Student: Which part of the target does this binder cover? The target is low molecular weight protein arginine phosphatase from a Clostridiaceae bacterium, an enzyme that removes phosphate from arginine side chains. Its sequence, possibly one domain of the protein, is: MKILFVCTGNTCRSYMAETLLKEYIRKAEESDLIPQNAIKVESAGLFVVEDTANKKAISVMEEEFGINTETHSARQITRKLIEDSDLILTMTNGHKRAILDTYPVYKGKIYTLLEYAFPEATVVDIQDPYRGDRQDYIESAVSINNAIKSMFYKLIEELEK
The binder is a minibinder of 63 residues, and its starting sequence is: MLKKALKEALEIALDIADKYGPEKVVVEIGEYRFIFYKMEEYYRIEAFSPDFPEPKLFYYPPN

The predicted pose of the binder on its target:
Amino acid sequence: MKILFVCTGNTCRSYMAETLLKEYIRKAEESDLIPQNAIKVESAGLFVVEDTANKKAISVMEEEFGINTETHSARQITRKLIEDSDLILTMTNGHKRAILDTYPVYKGKIYTLLEYAFPEATVVDIQDPYRGDRQDYIESAVSINNAIKSMFYKLIEELEK
Amino acid sequence: MLKKALKEALEIALDIADKYGPEKVVVEIGEYRFIFYKMEEYYRIEAFSPDFPEPKLFYYPPN
């Protein structure tokens, strides 16, 4: 199973989502809850103009979540990335619409993160922390983490099918 | 080069869209030609250059 997180720049929200889900997967692999390499996680951006993750996003992952991160390379989304992914999770409805308007054939595997994690929720957007302060990044990271924590059982159930 | 030109083109296109409200803005920077299409919740961007055979696609949602 391959999961793709998408935001605008691939330096903040989708980077943090990838980082957080990778840590949930790592722990589940260590406790034999899932097979090794059963779930792969990547991220991409719709408008990539920076090469690496934002320093505030890195700091929040390391200092607030205790996750040692690898160097991140920001990556422009492509049709092949979408095609090769089993599940695509966008940070906002605007991201989702941009992909679906261009590639409507893939509508069955594209959701916002919040609507996938919380099907009854009316709020479907993760706030953009870009140009914000550290607290803005923490708030986005916490929102992302809550959604990933909630949906993790859905991912495990999809593996068992 | 492309990333810097794209960033500059976006700033110009957003300024034009804010003042005049066109559905399509064309911006040329160096060898690059960018076409910005105003969609309902984002801009679709086509980047053209002699250096690549097909346009490259970018999407700028405001949020």
């Amino acid at each position: 199973m391959k999961i793709l997180f998408v935001c605008t720049g691939n330096t903040c929200r989708s980077y943090m989502a990838e980082t957080l889900l990778k840590e949930y997967i790592r722990k589940a692999e260590e406790s034999d809850l899932i097979p090794q390499n059963a779930i792969k996680v990547e991220s991409a951006g719709l408008f990539v103009v920076e090469d690496t993750a934002n320093k505030k996003a890195i700091s929040v992952m390391e200092e607030e979540f205790g996750i040692n991160t690898e160097t991140h390379s920001a990556r422009q989304i492509t049709r092949k990335l979408i095609e090769d992914s089993d599940l695509i999770l966008t940070m906002t409805n605007g991201h989702k619409r941009a992909i679906l308007d261009t590639y409507p054939v893939y509508k069955g595997k594209i959701y916002t993160l919040l609507e996938y994690a919380f099907p009854e929720a009316t709020v479907v957007d993760i706030q953009d922390p870009y140009r914000g302060d550290r607290q803005d990044y923490i708030e986005s990271a916490v929102s992302i983490n809550n959604a990933i924590k909630s949906m993790f059982y859905k991912l495990i159930e999809e593996l068992e099918k | 080069m492309l990333k810097k030109a794209l960033k500059e083109a976006l700033e110009i296109a957003l300024d034009i869209a804010d003042k005049y409200g066109p559905e399509k803005v064309v911006v040329e920077i160096g060898e690059y030609r960018f076409i910005f299409y105003k969609m309902e919740e984002y801009y679709r961007i086509e980047a053209f250059s002699p250096d690549f055979p097909e346009p490259k696609l970018f999407y700028y949602p405001p949020n």

Tutor: It covers a mostly greasy patch with charged edges. At the centre is the target's F47, on a loop with L46 and V49, and the acidic E50 and D51 follow directly. Q76 and T8 lie on neighbouring loops, and a helix supplies H95, R97, A98, D101 and T102. The binder's first helix lays L6 and L10 on F47, while K3 and K7 pair with D51 and E50. Its last strand and the loop after it, residues 57 to 61, cover F47, L46, T8 and the target helix. Structures and outcomes here are all computed; no assay stands behind them, so whether any of these designs binds is unknown.

Student: Take a variant with two mutations, I to V at position 45 and Y to F at position 59. What do those residues do at the start?

Tutor: I45, on strand 3, rests against the target's F47. Y59, on strand 4, lies on L46, A98 and T102, hydrogen-bonds to T102, and pairs backbone to backbone with L46. The double variant is predicted to be beneficial, so both mutations enter the template. V45 still meets F47, and F59 keeps everything except the T102 hydrogen bond. Perhaps a purely nonpolar ring suits the greasy part of this site, but the mutations came together, so neither can claim the gain.

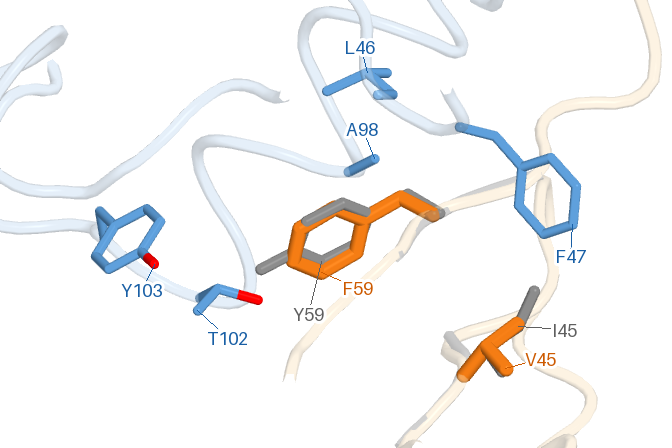
I45V and Y59F near the target's L46, F47, A98, T102 and Y103, with old side chains in gray, new ones in orange and target residues in blue. Dashes in these pictures mark polar contacts in a single prediction; only those that persist from model to model count as bonds in the text.

Student: Next, P to Y at position 61. What was the proline touching?

Tutor: P61, in the loop after strand 4, sits against the target's T8, L46 and H95. Swapping in tyrosine is expected to reduce affinity, and the template keeps its proline. Y61 now rests only on G94, and the binder's N63 loses a backbone hydrogen bond to H95. A likely reason is size: the large ring doesn't settle where the compact proline did.

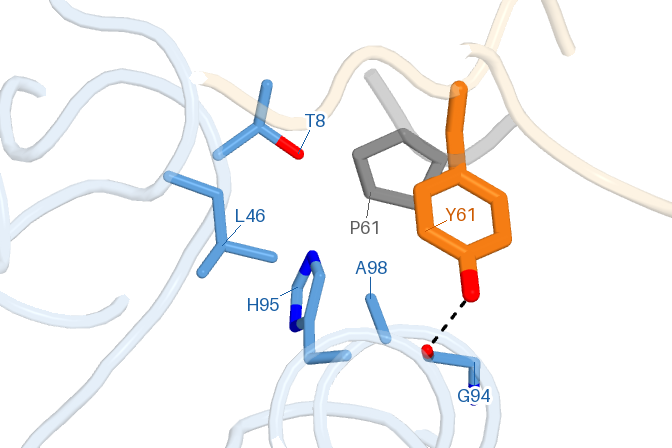
P61Y beside the target's T8, L46, G94, H95 and A98.

Student: What about F to Q at position 59, on the new template?

Tutor: F59 covers L46, A98 and T102 and holds the backbone pairing with L46. With glutamine there, the modelled interaction gets much weaker, and the template stands. The model can't place this variant reliably, so there are no new contacts to read. The probable cause is that a polar side chain replaces an aromatic one against a largely nonpolar surface.

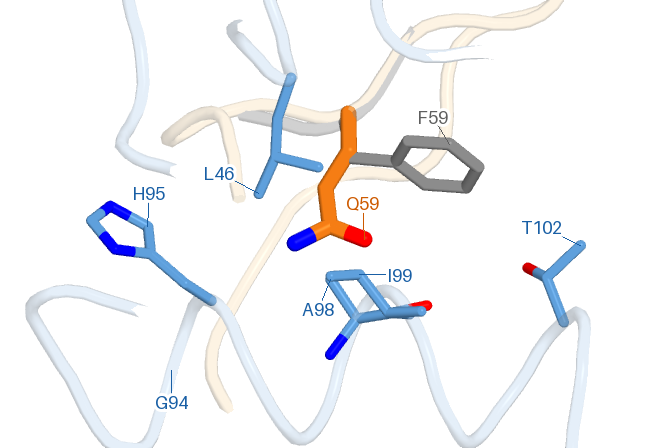
F59Q, laid onto the earlier design's pose, near the target's L46, G94, H95, A98, I99 and T102.

Student: Now two at once: L to F at position 6 and Y to Q at position 42.

Tutor: L6, on helix 1, lies on the target's F47 and V49. Y42, in a loop, covers A98 and D101 and hydrogen-bonds to D101. Together the mutations are predicted to be strongly deleterious, and neither is kept. Again the model offers no dependable placement. Q42 gives up an aromatic ring and F6 is bulkier than leucine; either could be at fault, and this variant can't separate them.

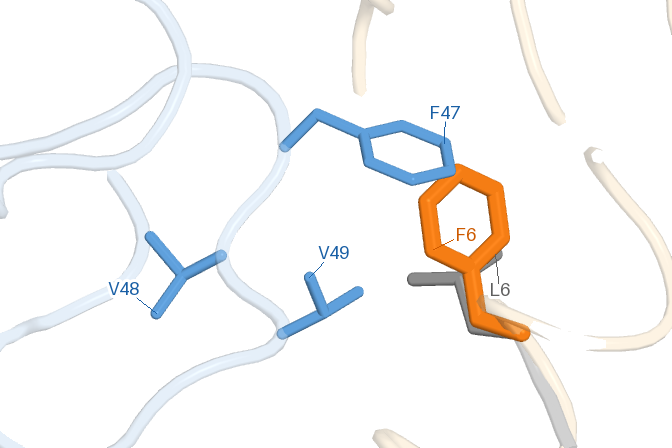
L6F, laid onto the earlier design's pose, near the target's F47, V48 and V49.

Student: Y to K at position 60 puts a charge on the last strand. What was Y60 doing?

Tutor: It rests on the target's T8 and F47. The mutation is predicted to be neutral, so the template stays as it is. K60 still lies along F47 but leaves T8, while the binder's K3 gains a side-chain hydrogen bond to the backbone of E50. Lysine's long carbon chain can plausibly stand in for part of the ring's contact.

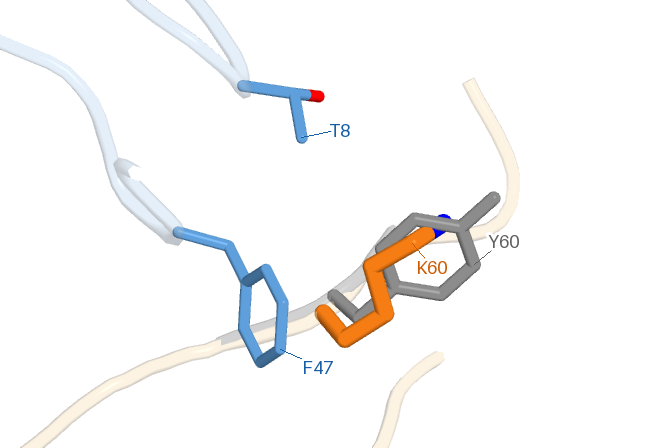
Y60K beside the target's T8 and F47.

Student: Another pair: L to I at position 6, with P to N at position 61.

Tutor: L6 touches F47 and V49; P61 touches T8, L46 and H95. This pair is expected to hurt, and the template is unchanged. I6 keeps F47 but loses V49, and N61 makes only slight contact with T8, G94 and H95. Both positions lose nonpolar contact, which fits the result, though the shares can't be divided.

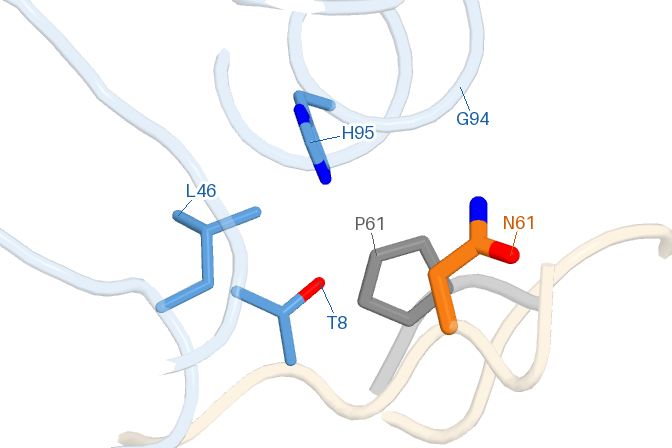
P61N beside the target's T8, L46, G94 and H95.

Student: K7 forms a salt bridge. What if it goes from K to A?

Tutor: K7, on helix 1, lies on V49 and pairs with the acidic E50. Removing its charge leaves the predicted affinity about where it was, and the template keeps K7. A7 still touches V49, and the binder's E41 now leans on R97. The E50 salt bridge seems to add little here, perhaps because it lies at the rim, open to water.

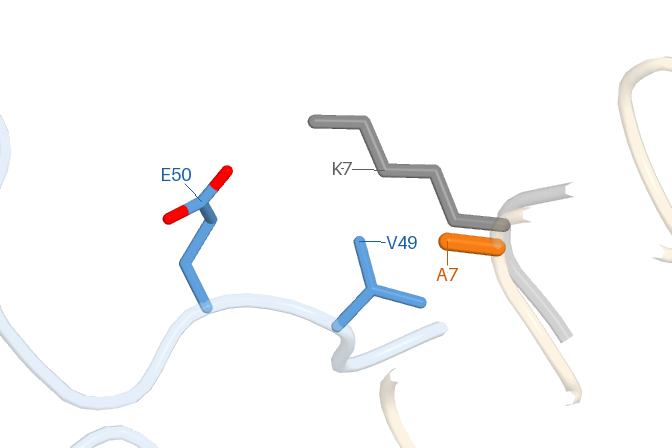
K7A beside the target's V49 and E50.

Student: And E to N at position 23?

Tutor: E23 sits in a loop and makes no lasting contact with the target. The modelled interface neither improves nor deteriorates, and the mutation isn't adopted. N23 makes no lasting contact either, so a neutral result is what one would expect.

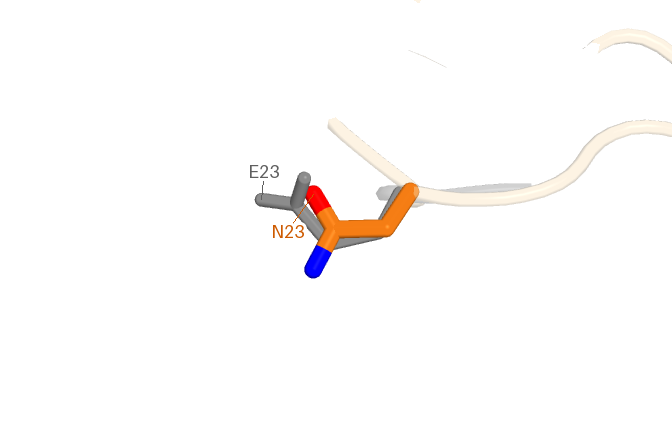
E23N, with no target residue close enough to be drawn.

Student: R to A at position 44, then. Does that arginine matter?

Tutor: R44, on strand 3, hydrogen-bonds to the target's T102. Cutting it back to alanine is expected to hurt badly, so the arginine stays. The model finds no trustworthy placement for the variant. Alanine loses both the charge and the hydrogen bond, but a single bond to T102 seems too little to explain so large a drop.

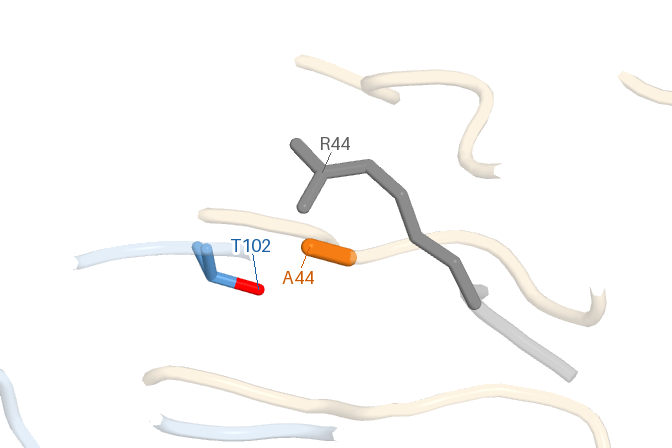
R44A near the target's T102.

Student: Back to position 59, this time F to K. Lysine was tolerated at position 60.

Tutor: The two positions have different neighbours: F59 lies on L46, A98 and T102 and pairs its backbone with L46. Here lysine is predicted to be strongly deleterious, and F59 remains. As with glutamine, the model can't settle the variant on the target. A charged group probably pays too much to sit against this mainly nonpolar patch.

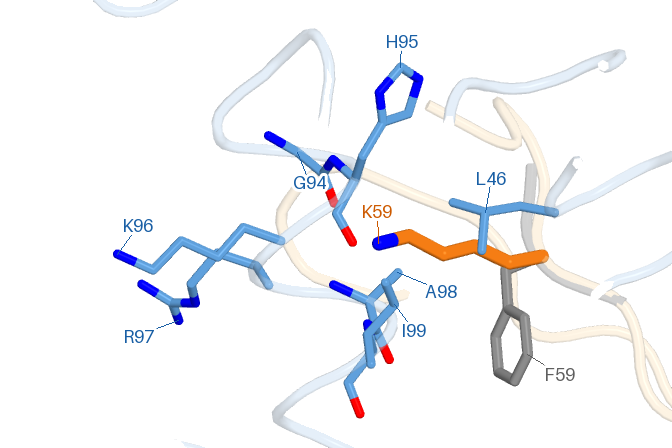
F59K, laid onto the earlier design's pose, near the target's L46, G94, H95, K96, R97, A98 and I99.

Student: What if L becomes K at position 6, in the middle of the helix's greasy face?

Tutor: L6 rests on F47 and V49. The modelled interaction gets much stronger, and K6 joins the template. Its side chain still lies on F47, and it also hydrogen-bonds to the backbone of V48 and to Q76. Elsewhere, E41 reaches N93 and G94, and P61 gains a backbone hydrogen bond to T8, while L57 and F59 lose theirs to Q76 and L46. The likely reason is that lysine combines a carbon chain for F47 with a polar end for the groups beyond it.

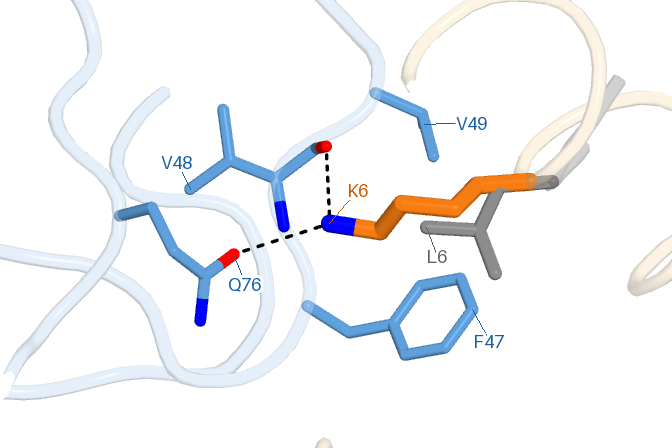
L6K among the target's F47, V48, V49 and Q76.

Student: Y to D at position 42 tests that loop on its own. What does Y42 hold now?

Tutor: It covers R97, A98 and D101, with a hydrogen bond to D101. Aspartate there is expected to reduce affinity sharply, and the template keeps Y42. No reliable placement emerges. The ring is gone, and a negative charge now faces the target's own negative D101, so repulsion is a reasonable guess.

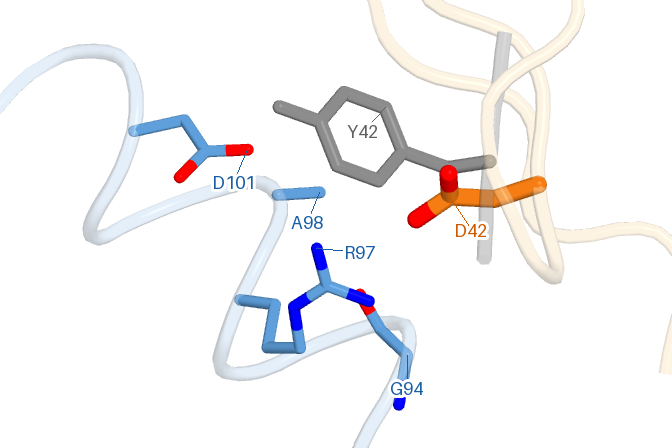
Y42D near the target's G94, R97, A98 and D101.

Student: Suppose both helix lysines turn nonpolar: K to L at position 6 and K to M at position 7.

Tutor: K6 lies on F47 and hydrogen-bonds to V48's backbone and to Q76; K7 touches V49 and pairs with E50. The double variant is predicted to be strongly deleterious, and both lysines stay. L6 keeps only F47, while M7 rests on F47 and V49. The backbone hydrogen bonds of L57 and F59 return, but E41 loses N93 and G94. The lost polar contacts at position 6 are a plausible cause, though M7 may add to the harm.

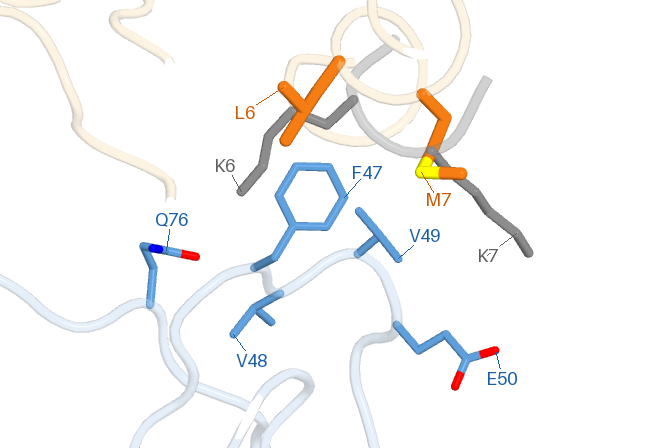
K6L and K7M near the target's F47, V48, V49, E50 and Q76.

Student: R44 again, now R to L. That keeps some bulk without the charge.

Tutor: In the current template R44 only grazes T102. Even so, the modelled interface deteriorates greatly, and the arginine is kept. L44 has no lasting contact with the target. Alanine and leucine both lack the positive charge, so the charge may matter, but the contacts don't explain the size of the effect.

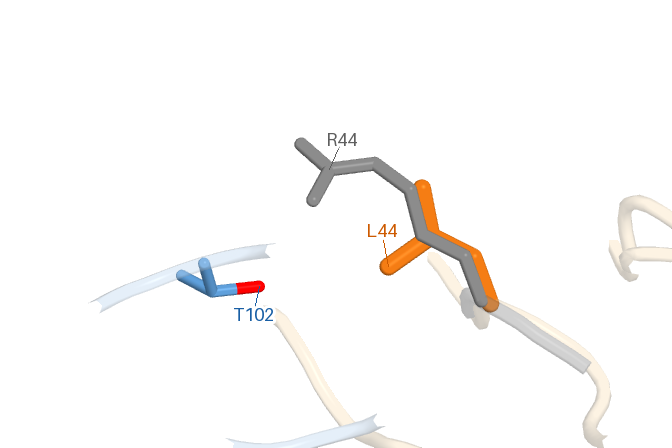
R44L near the target's T102.

Student: Then K to L at position 6 once more, this time with P to V at position 22.

Tutor: K6 has its contacts with F47, V48 and Q76, while P22, in a loop, has no lasting contact with the target. The pair is expected to reduce affinity, and the template holds. L6 rests on F47 and V49 without the two side-chain hydrogen bonds, and V22 touches nothing. L57 and F59 recover their backbone hydrogen bonds, while E41 loses N93 and G94 and P61 loses its bond to T8. The change at position 6 is the likelier cause, though V22 could still affect the binder's own fold.

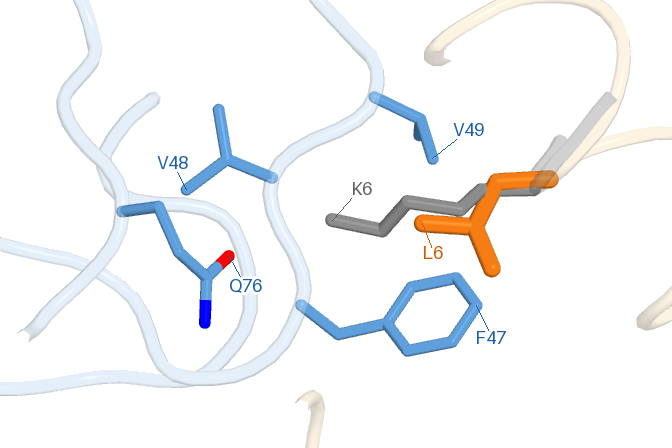
K6L near the target's F47, V48, V49 and Q76.

Student: Position 61 again, P to V. What does the proline touch in this template?

Tutor: P61 lies against T8, L46, G94 and H95, and its backbone hydrogen-bonds to T8. Valine is predicted to be beneficial, and V61 becomes part of the template. It keeps the backbone bond to T8 and rests on G94 and H95. F59 regains its backbone pairing with L46, and N63 trades its backbone bond to H95 for one to T92, adding a side-chain bond to the backbone of D128. Valine is small and nonpolar, which seems to suit the spot, and the chain end may simply settle better around it.

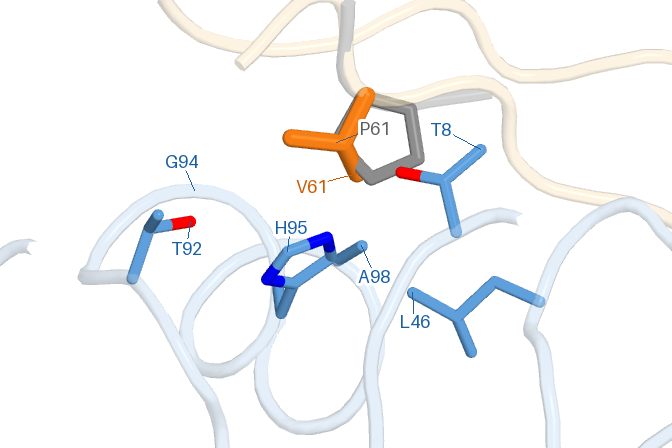
P61V among the target's T8, L46, T92, G94, H95 and A98.

Student: Two phenylalanines next: F to M at position 36 and F to T at position 59.

Tutor: F36, on strand 2, rests on F47; F59 covers L46, A98 and T102 and pairs with L46's backbone. Together the mutations are expected to hurt badly, so both rings stay. M36 loses touch with the target. T59 keeps L46 and A98 but gives up T102 and the backbone pairing, although R44 now hydrogen-bonds to T102. Two aromatic surfaces vanish at once, which probably costs a good deal, but the split between them is unknown.

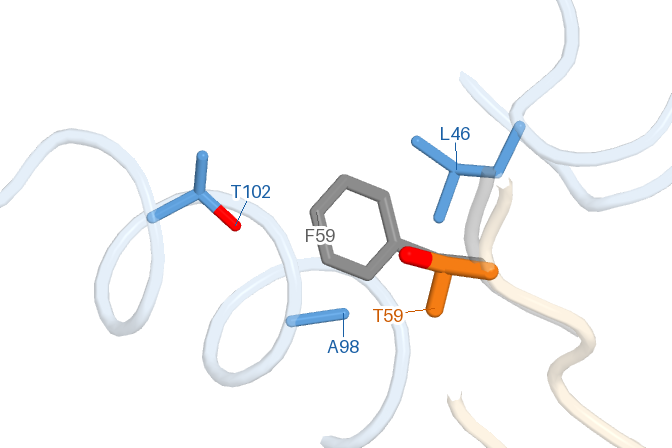
F59T near the target's L46, A98 and T102.

Student: And a swap along strand 4: F to Y at position 58 with Y to F at position 60?

Tutor: F58 lies on F47 and Q76, and Y60 on T8 and F47. The swap is predicted to be neutral, and the template is left alone. Y58 and F60 touch exactly the same target residues as before. Both positions keep an aromatic ring, so moving the hydroxyl seems to matter little, unless two small effects cancel.

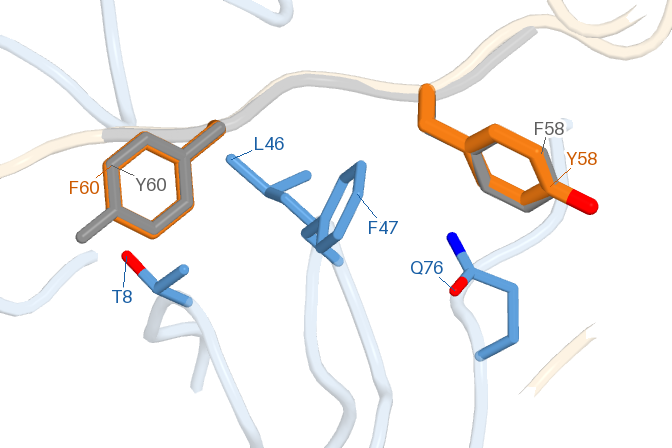
F58Y and Y60F near the target's T8, L46, F47 and Q76.

Student: So where does the template end up?

Tutor: That was the last variant. The best design overall carries four mutations, I45V, Y59F, L6K and P61V, and is predicted to bind far more strongly than the start. Its sequence is: MLKKAKKEALEIALDIADKYGPEKVVVEIGEYRFIFYKMEEYYRVEAFSPDFPEPKLFFYVPN

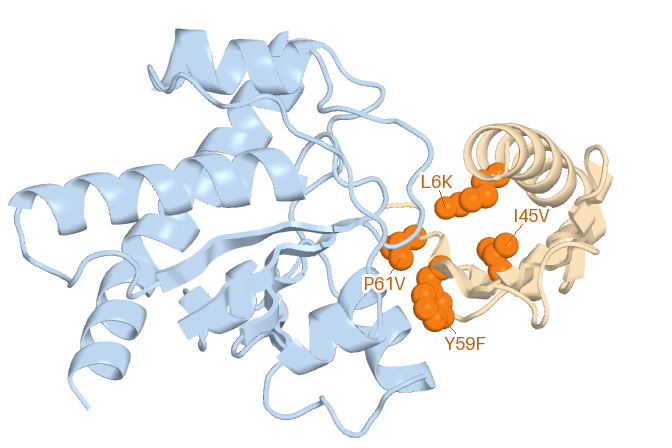
The whole final complex, with the target in pale blue, the binder in pale orange, and the side chains that differ from the start as orange spheres.

Student: What does this target want from a binder, then?

Tutor: The predictions favor covering F47 with nonpolar surface, then meeting the polar groups around it. Position 6 illustrates both: lysine lies on F47 and reaches V48's backbone and Q76, and both returns to leucine are predicted to cost affinity, though each came with a second mutation.

Position 59 favors a large aromatic side chain against L46, A98 and T102. Glutamine and lysine each look very costly there, and threonine does too, though it was tried alongside F36M. Phenylalanine arrived together with I45V, so its edge over tyrosine is unproven. F36 also rests on F47 and is best left alone until it is tested singly.

Position 61 favors something compact and nonpolar. Valine is predicted to beat proline, tyrosine to do worse, and asparagine also looks poor, though it was paired with L6I. At position 42, keep the tyrosine facing D101 and avoid a negative charge; glutamine is doubtful, having been tried only with L6F. Keep R44 as well, since alanine and leucine both look very harmful, for reasons the contacts leave open.

There is more freedom elsewhere. Position 60 tolerates lysine, and the ring swap at 58 and 60 changes little. K7's salt bridge to E50 looked dispensable when tested alone, before K6 was in place. Position 23, away from the target, offers little to gain through direct contact.